Client: The target is the glycine cleavage system H protein of Phenylobacterium zucineum, and the binder is a nanobody.

Target sequence: MRFTKDHEWVALDGDVATIGITAHAAEQLGDVVFVEVPEVGRQVKAGDAFAVVESVKAASDVYAPVTGEVVEANEALSGAPETVNAEPEAGGWFAKVRVADPAELDGLMDKAAYDAFVANS

Starting nanobody: QVQLQESGGGLVQAGGSLRLSCTYSGQTSRANPVGWFRQAPGKERETVATIRRIASSAQYADAVKGRFTISRDNAKDTVYLEMNSLKPEDTAVYYCASLRNTLGELTPENWGQGTQVTVSS

The two are predicted to dock like this:
Amino acid sequence: MRFTKDHEWVALDGDVATIGITAHAAEQLGDVVFVEVPEVGRQVKAGDAFAVVESVKAASDVYAPVTGEVVEANEALSGAPETVNAEPEAGGWFAKVRVADPAELDGLMDKAAYDAFVANS
Amino acid sequence: QVQLQESGGGLVQAGGSLRLSCTYSGQTSRANPVGWFRQAPGKERETVATIRRIASSAQYADAVKGRFTISRDNAKDTVYLEMNSLKPEDTAVYYCASLRNTLGELTPENWGQGTQVTVSS
């Protein structure tokens, strides 16, 4: 599992990356009340804002960690946004992207680097 | 890549009104949060108002609350600042900026070139 400075996680299985927000981000947001996931078929570039999460206290953009095509989106979050709080790094995933450039994952943090990044923030 | 252009500035008497427009191009497939900022001569640039894409949650500096309204028209890729009950203290160059939104923290990413607003007594 890889991590971004914008608190996204990425889990790669073959050429498909599953993407969500970290447990840290979900905790910082508090009770999530709204999620907008990207449309399937959308082409994204690394760094694009491609989803939104909103809690009672704040809203955050979710930035694409990789370049590629959205092949699946977790539409269940529209009706059950609290899943992001309950299972942020499991059932609370936002989207799956078929990765165009696997080298982009080499620039992402591992867990130890992400934990250090969060501690120093 | 993202470019912003302000318009609608000018000279107005105290108590008057102006509407500023911020049109942006080169955007990703999602509308970014946008903010209006201003800089008076000899002063630092300050936030005037911000607006997010989804929650239509506008935020305002205390000095402009109740007088200024920020809004957006995503079909026209335009954000507006309606300025009413203008005071000489509102004289400044007004800038729009696209904002990065991470866990509710809005930080400027791309700036327009600015439009002058002058309020005479």

Where is the site?

Consultant: It spans target strand residues such as Glu36, Arg42, Glu54 and Ala59 to Asp61, loop residue Asp6, and a helical patch around Gln28. Numbering is sequential along each chain, with no antibody scheme. All the structures and binding effects here are computed predictions, not laboratory measurements.

Client: What does T28R + L103S do to the starting nanobody?

Consultant: Predicted affinity is lower, so the start remains the incumbent, the best design so far. Its CDR1 Thr28 touches target Asp48, while CDR3 Leu103 nestles against target His7, Ala25, Gln28 and Leu29. The variant cannot be placed reliably. Serine is probably too small and polar for that patch, though Arg28 may share the blame.

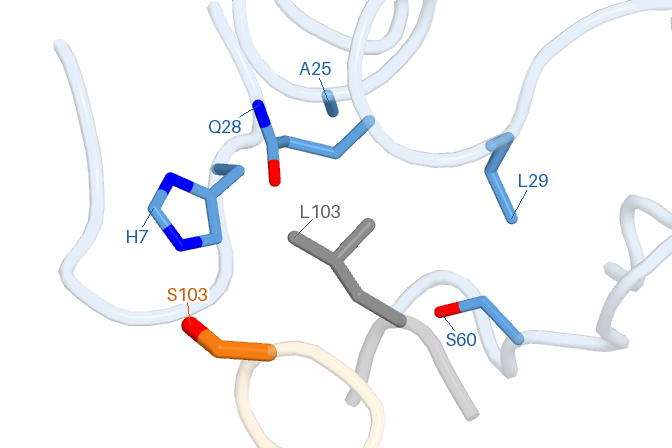
L103S laid onto the earlier design's pose, with the old side chain gray, the new one orange, and target His7, Ala25, Gln28 and Leu29 blue. In every panel, a dashed line is a polar contact in that particular model; a bond that most other predictions lack is treated as absent in the text.

Client: And S29N + L103Y?

Consultant: This is also expected to reduce affinity, and the start stays. Binder Ser29 only grazes target Arg42, so Leu103 has more to lose. No dependable arrangement emerges; tyrosine may be too bulky for the helical patch.

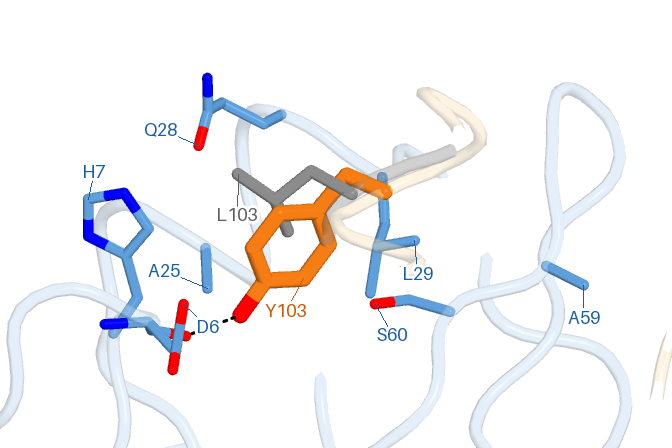
L103Y beside target His7, Ala25, Gln28 and Leu29.

Client: How does R30Y + T102L fare?

Consultant: Predicted affinity is higher, making this the incumbent. In CDR1, Arg30 forms a salt bridge with target Glu36 but sits near the target's positive Arg42. Tyrosine instead lies against target Arg42, Ala49 and Phe50, plausibly relieving repulsion. In CDR3, Leu102 keeps threonine's packing with target Asp6 without its hydrogen bond. Neither replacement can be credited alone.

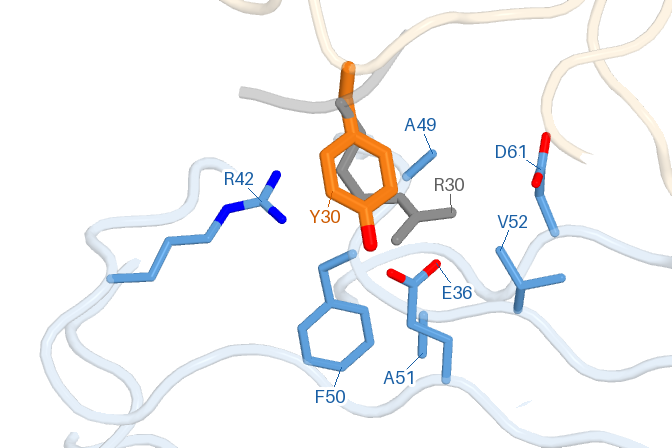
R30Y with target Glu36, Arg42, Ala49 and Phe50.

Client: What about P33K + R100L + N101D?

Consultant: Predicted affinity is much lower, and the incumbent holds. Binder Arg100 pairs with target Asp6 and leans on Tyr63, while binder Asn101 hydrogen-bonds along the target strand from Ala59 to Tyr63. Binder Pro33 merely brushes target Asp61. The variant's placement is uncertain, but removing a salt bridge and adding negative charge near that aspartate could both hurt.

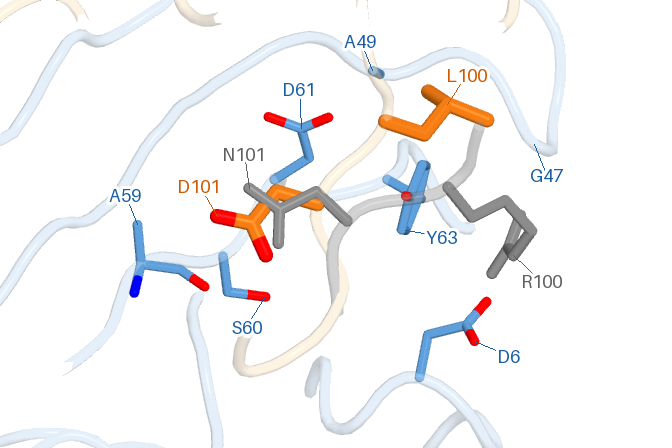
N101D and R100L near target Asp6, Ala59, Asp61 and Tyr63.

Client: What comes of A31L + L102N?

Consultant: The pair is expected to reduce affinity and is dropped. Binder Ala31 has no stable partner, and leucine there scarcely reaches target Asp61. Binder Asn102 packs against target Asp6 as leucine does, adding a hydrogen bond to its backbone. These contacts do not explain the decline.

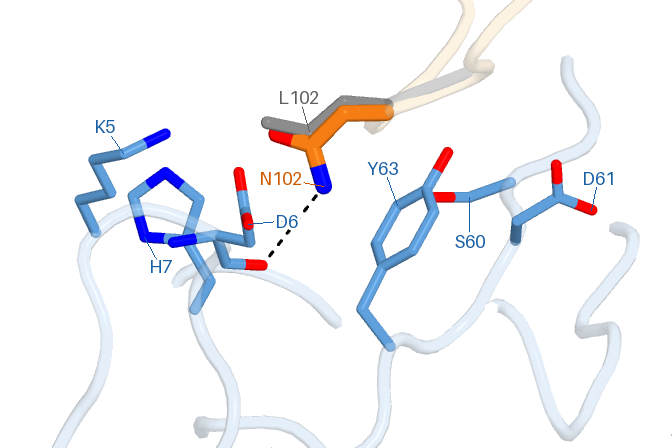
L102N beside target Lys5, Asp6 and His7.

Client: And the step with Y30L + G104M?

Consultant: Predicted affinity is far lower, so neither is kept. The binder loses the Tyr30 ring that meets target Arg42, Ala49 and Phe50, along with CDR3 Gly104, which bonds backbone to backbone with target Ala59. No trustworthy complex is predicted. That close approach may need glycine's small size or flexibility.

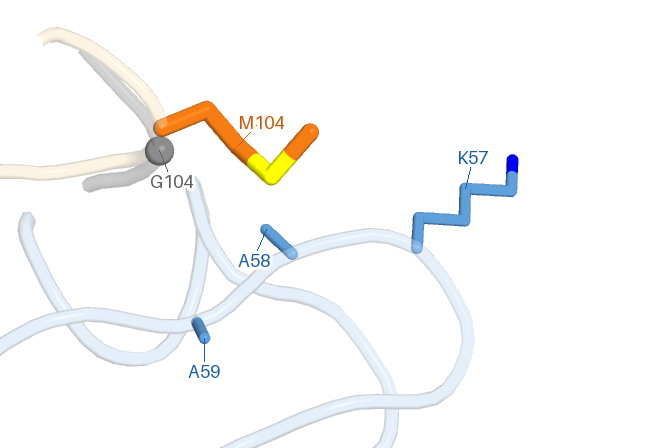
G104M with target Lys57, Ala58 and Ala59.

Client: What does Y30R + L102M give?

Consultant: It is expected to reduce affinity sharply, leaving the incumbent in place. Binder Arg30 presumably restores the repulsion with target Arg42, while flexible methionine replaces the leucine against target Asp6. The variant has no reliable placement, yet differs from the start only at position 102, which casts suspicion on methionine too.

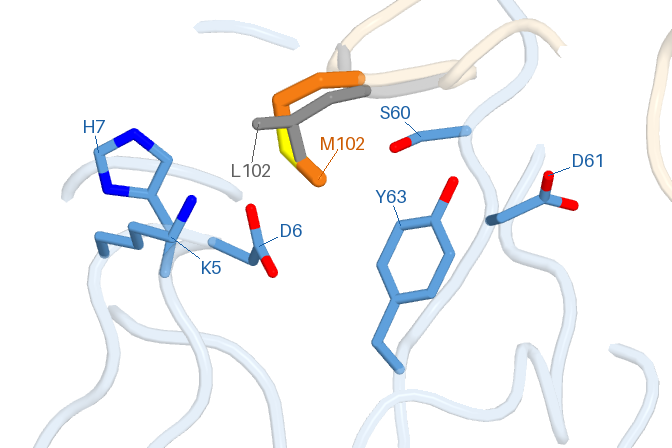
L102M near target Asp6, His7 and Tyr63.

Client: How about A31I + L102N?

Consultant: Predicted affinity is lower, and both are discarded. Binder Ile31, like alanine, finds no lasting contact, while Asn102 retains packing with target Asp6 and hydrogen-bonds to it. Perhaps that bond fails to repay the cost of stripping water from the amide, but both Asn102 variants also change position 31.

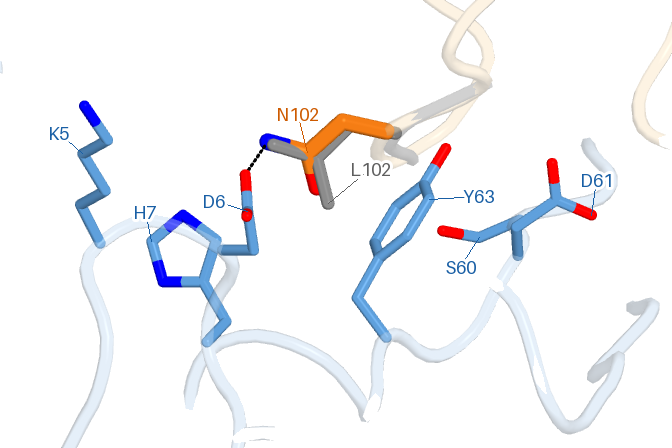
L102N with target Asp6, Asp61 and Tyr63.

Client: What happens with N101R + L102Y?

Consultant: Predicted affinity is much lower, so the incumbent stands. Binder Asn101 lies along the target strand around Ser60, with binder Leu102 against target Asp6. The variant cannot be positioned with confidence; larger side chains may crowd CDR3 off that strand.

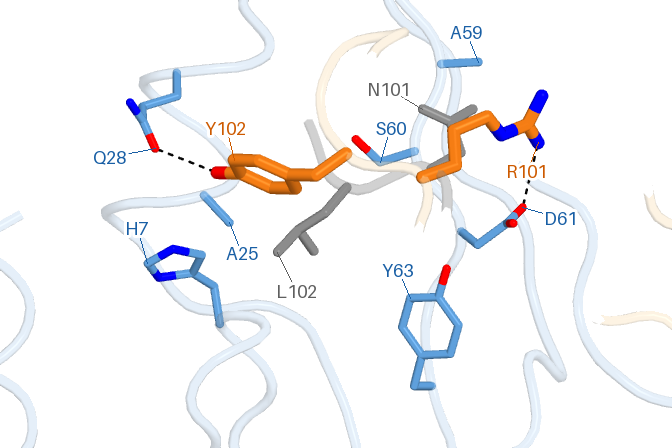
N101R and L102Y near target His7, Ala59, Ser60, Asp61 and Tyr63.

Client: And Y30W + A55R?

Consultant: This step is expected to enhance affinity, and both replacements carry forward. Binder Trp30 keeps tyrosine's partners and extends its larger ring system to target Ala51 and Val52. In CDR2, where Ala55 has no consistent contact, arginine reaches target Glu54 to form a salt bridge. Broader packing, charge pairing or both could be responsible.

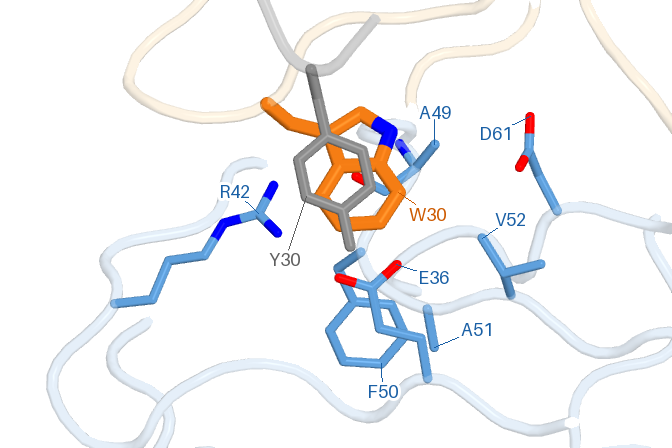
Y30W with target Arg42, Ala49, Phe50, Ala51 and Val52.

Client: What is the effect of L102R + E109L?

Consultant: Predicted affinity is lower, and the incumbent is unchanged. Binder Arg102 turns leucine's packing with target Asp6 into a salt bridge, while CDR3 position 109 has no steady partner either way. Binder Arg55 and Asn101 gain packing, but Trp30 loses target Val52. The contacts offer no clear explanation.

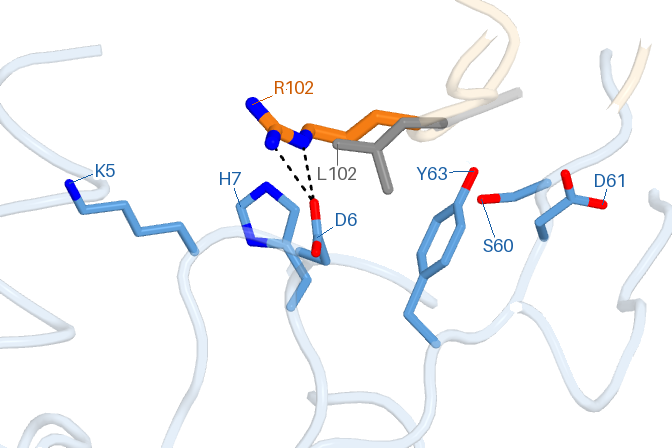
L102R beside target Lys5, Asp6 and His7.

Client: What about N32M + R55I + L103S?

Consultant: These are expected to reduce affinity greatly, and none is retained. Binder Asn32 only skims target Ala49, but Ile55 cannot keep the salt bridge to target Glu54, and Ser103 lacks leucine's bulk against target Ala25, Gln28 and Leu29. Without a credible complex, those losses are only likely causes.

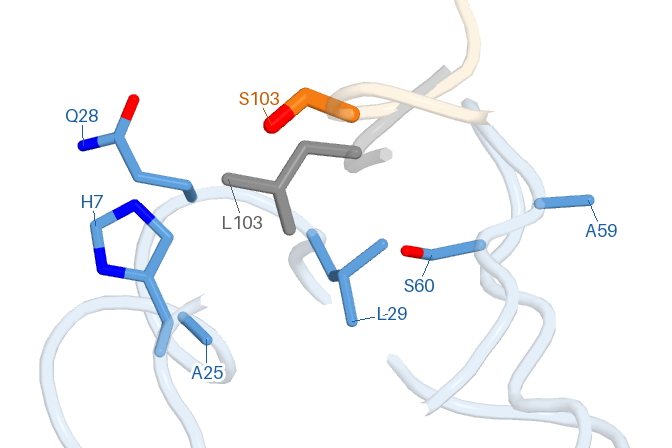
L103S laid onto the earlier design's pose, with target Ala25, Gln28 and Leu29.

Client: How does W30Y + P33V + T107I compare?

Consultant: Predicted affinity is higher, and this becomes the incumbent. Binder Tyr30 covers less surface than tryptophan but hydrogen-bonds to target Arg42, still packing there and against Phe50. Binder Val33 loses proline's faint touch on target Asp61, and CDR3 position 107 stays unengaged. Nearby, binder Ser29 now meets target Asp48, and binder Asn32 packs and hydrogen-bonds with target Asp61. Removing proline may let CDR1 settle differently, though nothing isolates that effect.

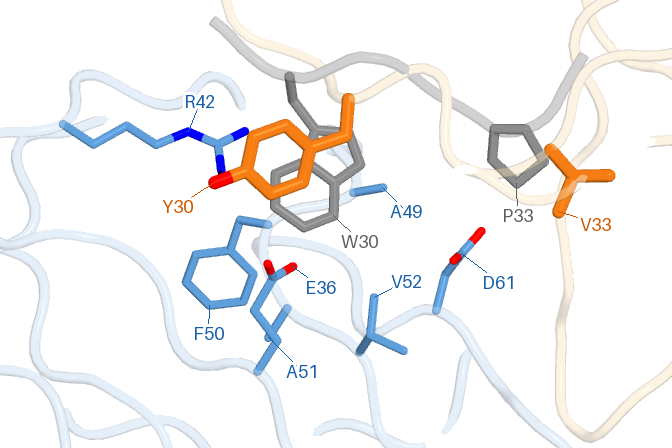
W30Y and P33V with target Arg42, Phe50 and Asp61.

Client: And Y30W + R53K + G104I?

Consultant: Predicted affinity is far lower, so the incumbent stays. Binder Trp30 touches target Arg42 but lacks tyrosine's hydrogen bond and Phe50 contact. In CDR2, Lys53 loses arginine's salt bridge to target Glu36 despite having the same charge. Binder Ile104 rests on target Ala58 in place of glycine's backbone bond to Ala59, and binder Asn101 loses a hydrogen bond to target Asp61. The lost polar contacts probably outweigh the new packing.

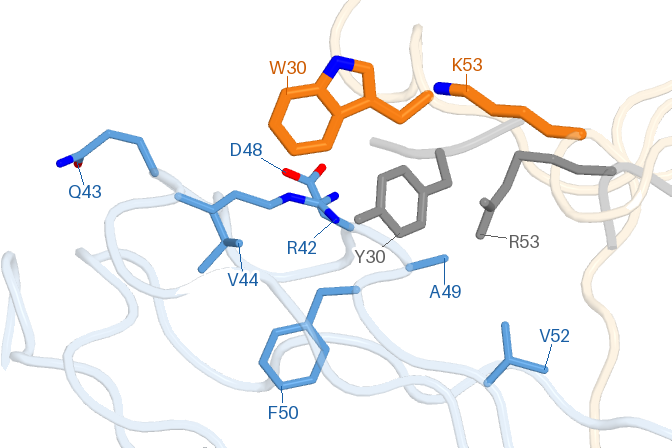
Y30W and R53K near target Arg42, Asp48, Phe50 and Val52.

Client: What does N101L + L102I do?

Consultant: It is expected to enhance affinity, and both are kept. Binder Leu101 gives up asparagine's side-chain bond to target Ala59 and packs against Ala59 and Ser60, while backbone bonds to target Ser60, Asp61 and Tyr63 persist. Binder Ile102 touches target Tyr63 as well as Asp6. Elsewhere, binder Arg55 gains target Phe34, while Ser29 leaves target Asp48 and Tyr30 loses its hydrogen bond. Better nonpolar fit over preserved backbone pairing is a plausible reason.

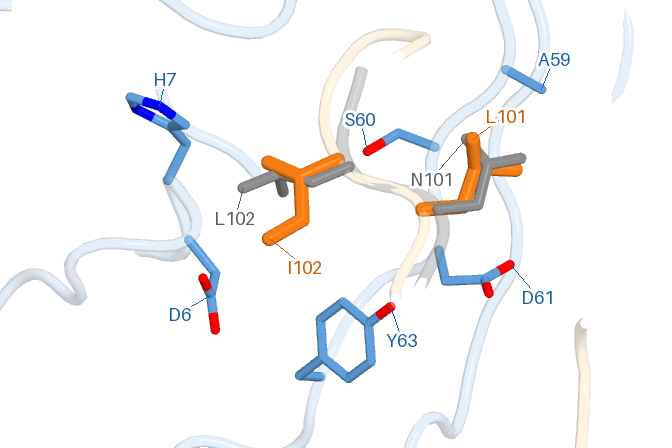
N101L and L102I with target Asp6, Ala59, Ser60, Asp61 and Tyr63.

Client: Which design is best overall?

Consultant: This incumbent, whose predicted affinity is much higher than the start's. It carries R30Y + P33V + A55R + N101L + T102I + T107I, and its interface is modelled with confidence.

Final sequence: QVQLQESGGGLVQAGGSLRLSCTYSGQTSYANVVGWFRQAPGKERETVATIRRIRSSAQYADAVKGRFTISRDNAKDTVYLEMNSLKPEDTAVYYCASLRLILGELIPENWGQGTQVTVSS

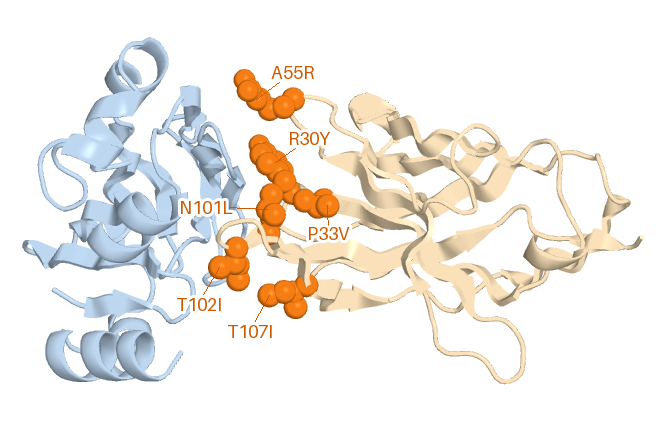
The whole final complex, target pale blue and binder pale orange, with side chains that differ from the start as orange spheres.

Client: So what does this target want from a binder?

Consultant: The predictions favor a CDR3 whose backbone pairs with the target strand from Ala59 to Tyr63. That loop carries Arg100 for target Asp6, branched nonpolar Leu101 and Ile102, Leu103 for the helical patch, and tiny Gly104. In CDR2 they favor arginines, with Arg52 and Arg55 facing target Glu54 and Arg53 facing target Glu36, around a nonpolar Ile54 on target Phe34 and Val52. In CDR1 they favor an aromatic residue at 30 against target Arg42, with polar Thr28 and Asn32 bonding to target Asp48 and Asp61.

Because the replacements come in groups, the warnings are inferences. On the binder, avoid positive charge at 30, either charge at 101, serine or tyrosine at 103, bulk at 104, and giving up the salt-bridging arginines. At 102, the predictions favor leucine or isoleucine over an added polar bond to target Asp6.